# Substitutions in a minibinder against a Thalassospira thioesterase

A phenylalanine projects from a helix of the target, a thioesterase from Thalassospira, into a site that also takes in a neighboring strand. A 63-residue minibinder is modelled against this site with two helices, a strand and their connecting loops.

Target sequence: MAVFTYQQKVLFQHCDPAGIVFYPRYFEMVNATVEEWFDAVIGCGFPTMHGPMQAAVPTAGLTIAFTAPSMLGDQLEFRLEPMRIGRSSLELEIAAFAGDEQRLKTTVTLVFTKKGAGKSVAWPDDLRAKIEKEINQVVENNA

Starting binder sequence: SEEAERAAEKAAREVTEQIVRAIKAGKPGRHKIIFDDSKEDIDMPLFIEFVIEQLRAAMKAMQ

In the starting design, binder residues V15, F47 and I48 surround that phenylalanine, target F27. The binder's second helix also covers target F22 and P24, while its strand runs alongside target G61 to F66. All structures and effects on binding are computed rather than measured, with each outcome reflecting how favorably the predicted interface is judged.

## I52M

The I52M variant scores below the starting design, which remains the running best. Binder I52, in the second helix, rests against target F22 and P24, whereas the methionine variant cannot be placed reliably on the target. A compact, branched side chain may suit these rings better than a long, flexible one.

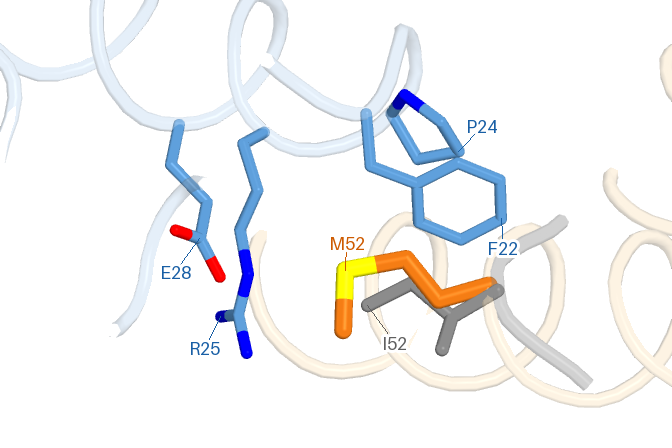
I52M is shown with the old side chain in gray, the new one in orange and target F22, P24, R25 and E28 in blue. The close-ups each come from a single predicted structure, whose polar contacts are dashed; the text follows the consensus of the predictions, so the two can differ.

## D37A

Computed binding goes up with D37A, and the substitution is carried forward. The aspartate, in a binder loop, has no consistent target contact, but alanine lies against target A60 and forms a backbone hydrogen bond with it. Binder G29 also gains a backbone bond to target A68. Removing the charge plausibly lets the loop settle on a nonpolar surface.

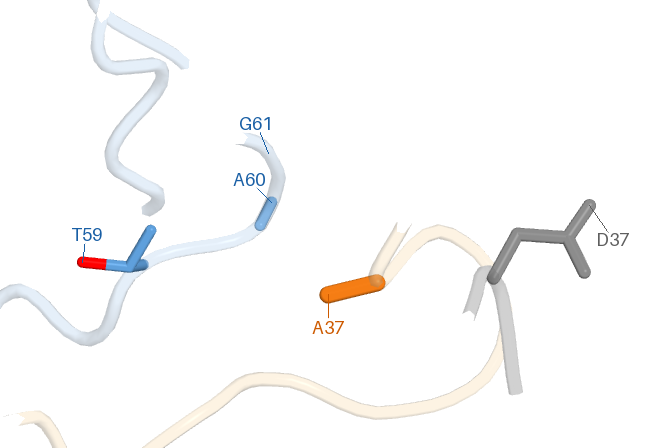
D37A is shown with target T59, A60 and G61.

## V51L

V51L is predicted to improve binding and joins the running best. Valine in the second helix reaches only target P24, while leucine also reaches F27, and binder L55 gains contact with target Y23. The longer side chain appears to fill the hydrophobic space between the helices more completely.

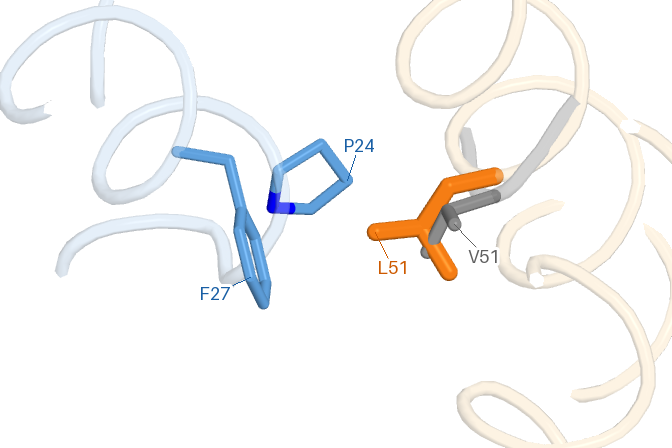
V51L is shown with target P24 and F27.

## A37V

A37V scores about level with the running best, so alanine stays. Valine still touches target A60 but loses the backbone hydrogen bond to it, while binder M44 gains contact with target F27. The loss and gain may offset each other.

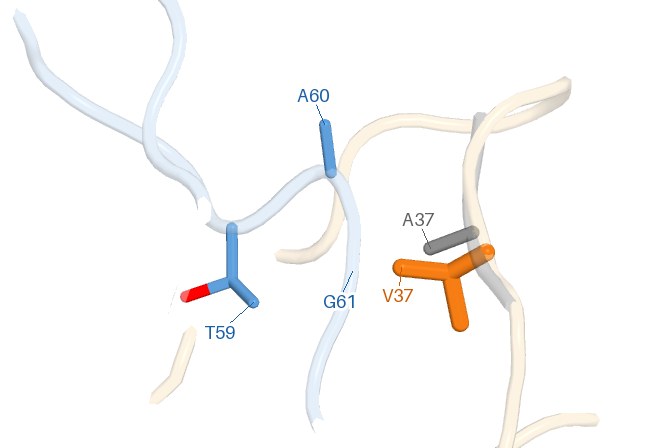
A37V is shown with target T59, A60 and G61.

## V15G

With V15G, computed binding goes down, and valine is retained. V15, in the first helix, only grazes target F27. Glycine makes no lasting contact, and the backbone bond between binder A37 and target A60 also disappears. Because the original contact is light, the cost may partly reflect glycine loosening the helix.

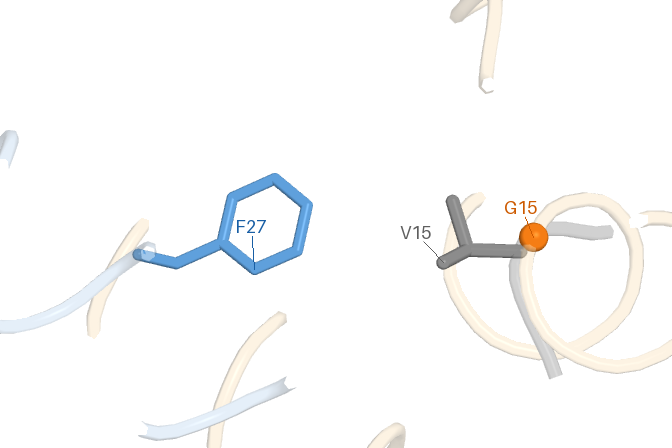
V15G is shown with target F27.

## L55K

The L55K variant scores far below the running best and is set aside. Leucine in the second helix spans target F22, Y23 and P24, but with lysine no dependable bound arrangement emerges. The likely reason is the cost of burying a charge against these rings.

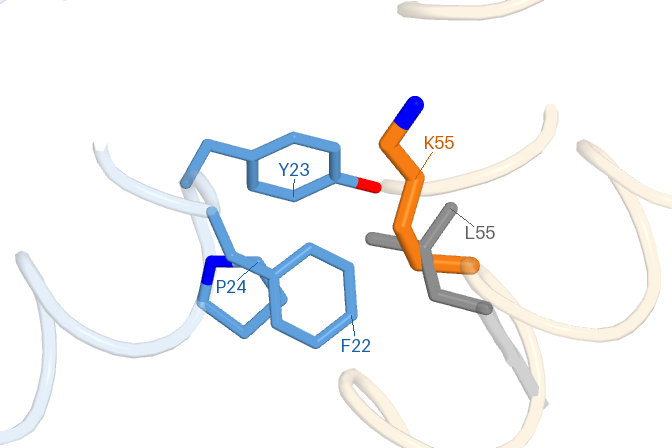
L55K is shown with target F22, Y23 and P24.

## I33N

I33N is predicted to impair binding severely and is not kept. Isoleucine in the binder's strand forms a backbone hydrogen bond with target I64 and nestles against I64 and F66. With asparagine, the binder's placement becomes uncertain. Its polar amide probably gives up water without finding a partner among these nonpolar side chains.

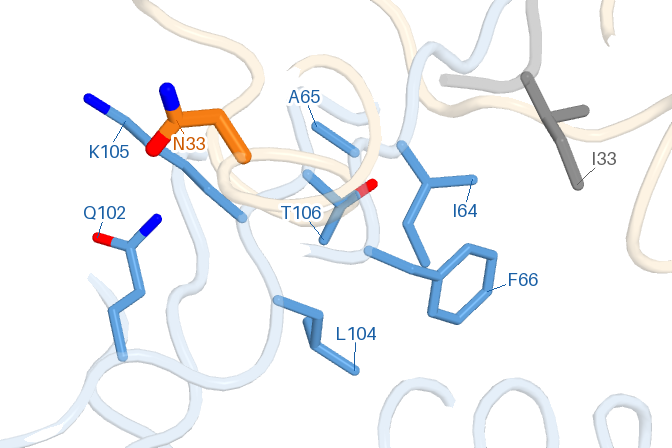
I33N is overlaid on the earlier design's pose, with target residues including I64, A65 and F66.

## D41P

Computed binding rises sharply with D41P, which becomes part of the running best. The loop aspartate contacts target P58 and V111. Proline keeps both and adds target A60, and binder M44 gains contact with target F27. Proline may help both by removing a charge from a hydrophobic patch and by stiffening the loop, though this variant cannot separate the two effects.

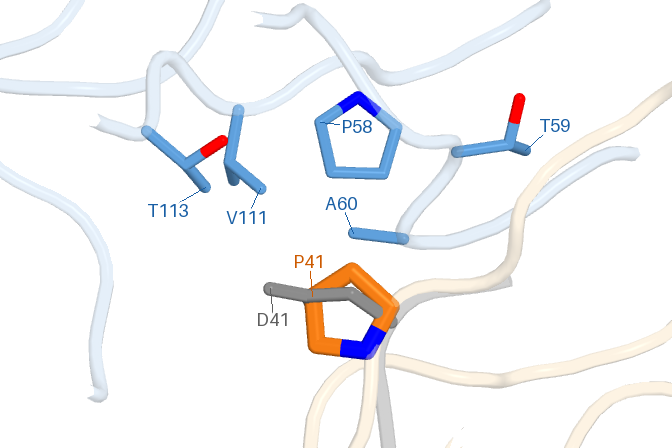
D41P is shown with target P58, T59, A60, V111 and T113.

## I33V

I33V scores above the running best and is adopted. Valine preserves the backbone bond to target I64 and the packing against I64 and F66, while binder F35 gains contact with target G61. Taken with I33N, this suggests that the position needs a nonpolar side chain, and that a slightly smaller one lets the strands sit more snugly.

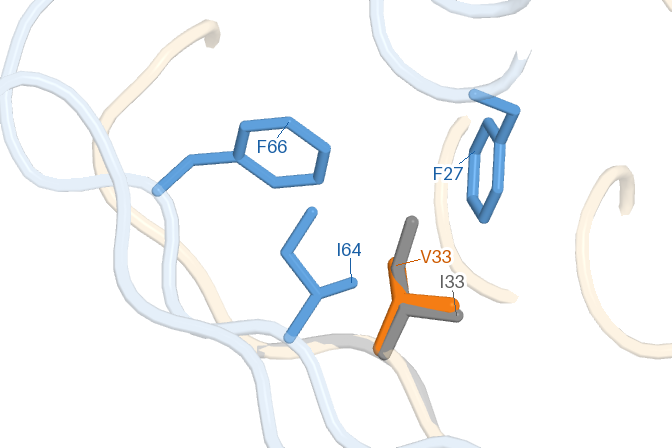
I33V is shown with target F27, I64 and F66.

## R56M

R56M leaves computed binding essentially unchanged, and arginine stays. R56, in the second helix, leans on target F22 near the similarly charged target R25. Methionine keeps the F22 contact and removes that pairing, so any repulsion seems to cost little.

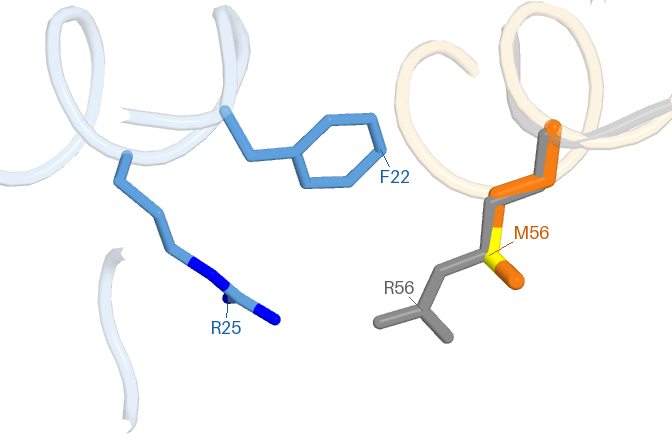
R56M is shown with target F22 and R25.

## I42V

The I42V variant scores on a par with the running best and is not carried forward. Either loop residue forms a backbone hydrogen bond with target T59, an interaction that does not use the side chain. Binder F35 loses contact with target G61 without evident penalty, so that contact alone is unlikely to explain the gain from I33V.

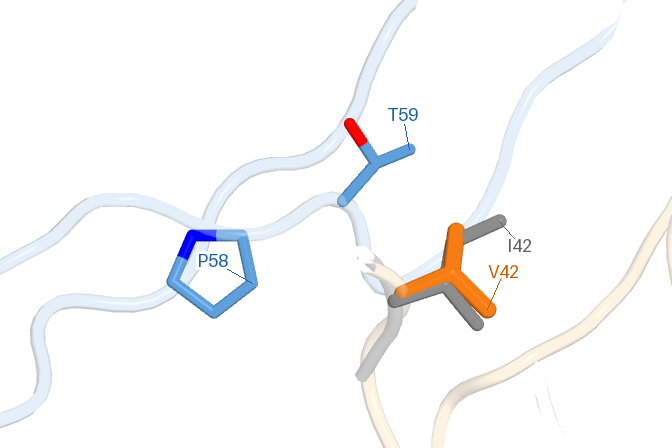
I42V is shown with target P58 and T59.

## R30N

Predicted binding holds steady with R30N, leaving the running best as it is. The loop arginine hydrogen-bonds to the backbone of target T67, whereas asparagine merely brushes F66 and T67. That bond appears dispensable.

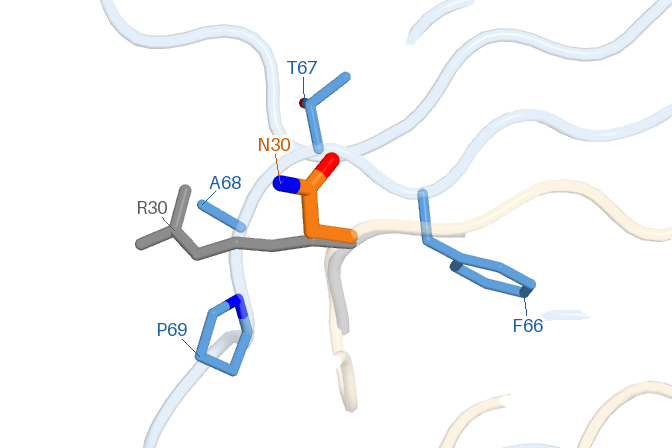
R30N is shown with target F66, T67, A68 and P69.

## D36K

D36K makes no appreciable difference to computed binding and is not retained. Both residues sit in the binder's strand at the fringe of target A60 and G61. Elsewhere, binder S38 loses its backbone bond to target A60, and binder F35 and P41 lose contact with target G61 and A60, respectively. The contacts do not explain why these losses are tolerated.

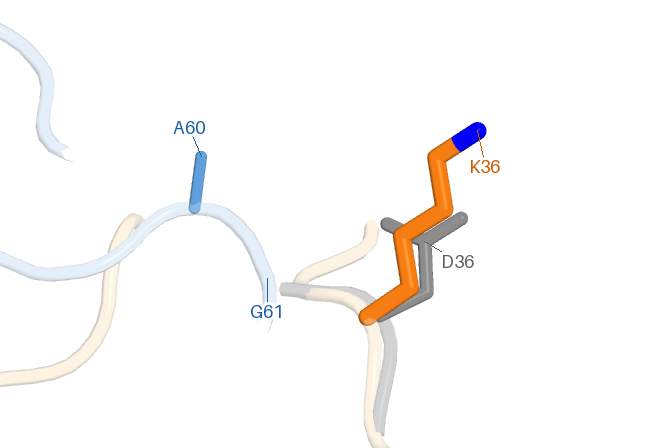
D36K is shown with target A60 and G61.

## I34V

I34V scores much like the running best, which keeps isoleucine. This strand residue skims target L62 and T63, while valine rests against T63. Isoleucine's extra carbon seems to contribute little here.

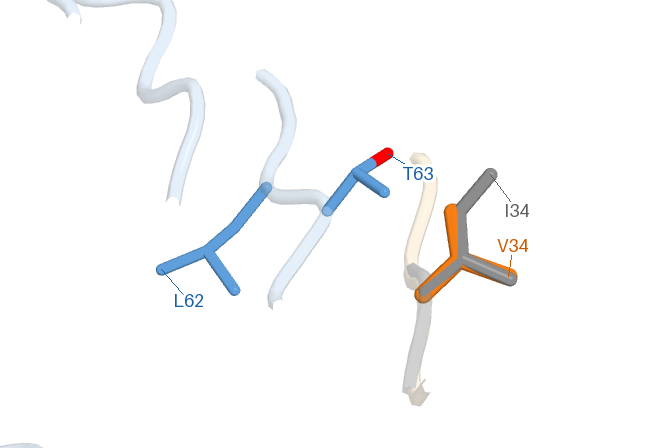
I34V is shown with target L62 and T63.

## H31F

H31F is predicted to leave binding about the same, so histidine remains. H31, in the binder's strand, lies against target Y23 and F66, hydrogen-bonds to Y23 and pairs its backbone with F66. Phenylalanine preserves everything except the bond to Y23, suggesting that ring packing and backbone pairing are sufficient.

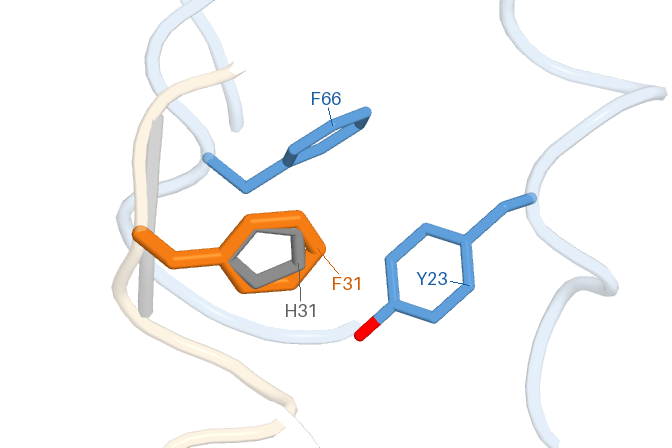
H31F is shown with target Y23 and F66.

## I42M

Computed binding falls with I42M, and isoleucine is kept. Methionine retains the backbone bond to target T59 and adds packing against it, but binder M44 shifts from target F27 to N31. Since valine is tolerated, the longer, unbranched side chain may be displacing the neighboring helix.

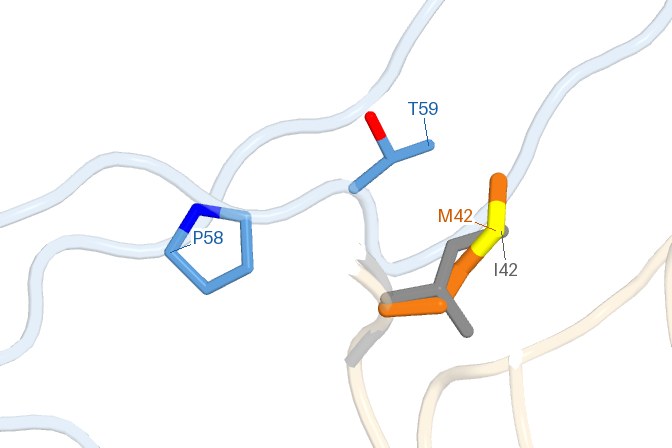
I42M is shown with target P58 and T59.

## I33V, D37A, D41P and V51L together

The best design overall carries these four substitutions. It scores far above the starting design, and its interface is predicted with confidence.

Final binder sequence: SEEAERAAEKAAREVTEQIVRAIKAGKPGRHKVIFDASKEPIDMPLFIEFLIEQLRAAMKAMQ

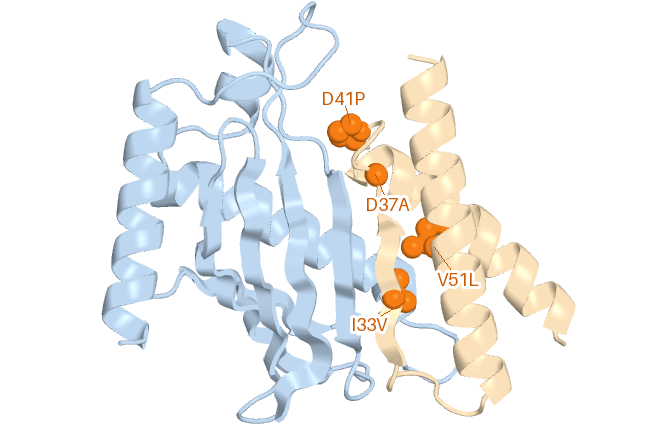
The final complex is shown with the target in pale blue, the binder in pale orange and the side chains that differ from the start as orange spheres.

## What the target wants from a binder

The predictions favor hydrophobic cover over target F22, Y23, P24 and F27. Binder L51, I52 and L55 supply it, alongside V15, I19, M44, F47 and I48. Leucine is preferred to valine at 51, and isoleucine to methionine at 52.

Along the target's strand, the favored design pairs its backbone through binder positions 31, 33 and 35, with an aromatic ring at 31 and a small, branched, nonpolar side chain at 33. Near target P58, A60 and V111, the predictions favor proline at binder position 41, a small nonpolar residue at 37, and isoleucine or valine at 42. Binder positions 30, 34, 36 and 56 tolerate the one alternative tried at each.

Predicted binding suffers most from lysine at binder position 55 or asparagine at 33, which argues against charged or polar groups on these hydrophobic patches. Glycine at 15 and methionine at 42 or 52 are also best avoided.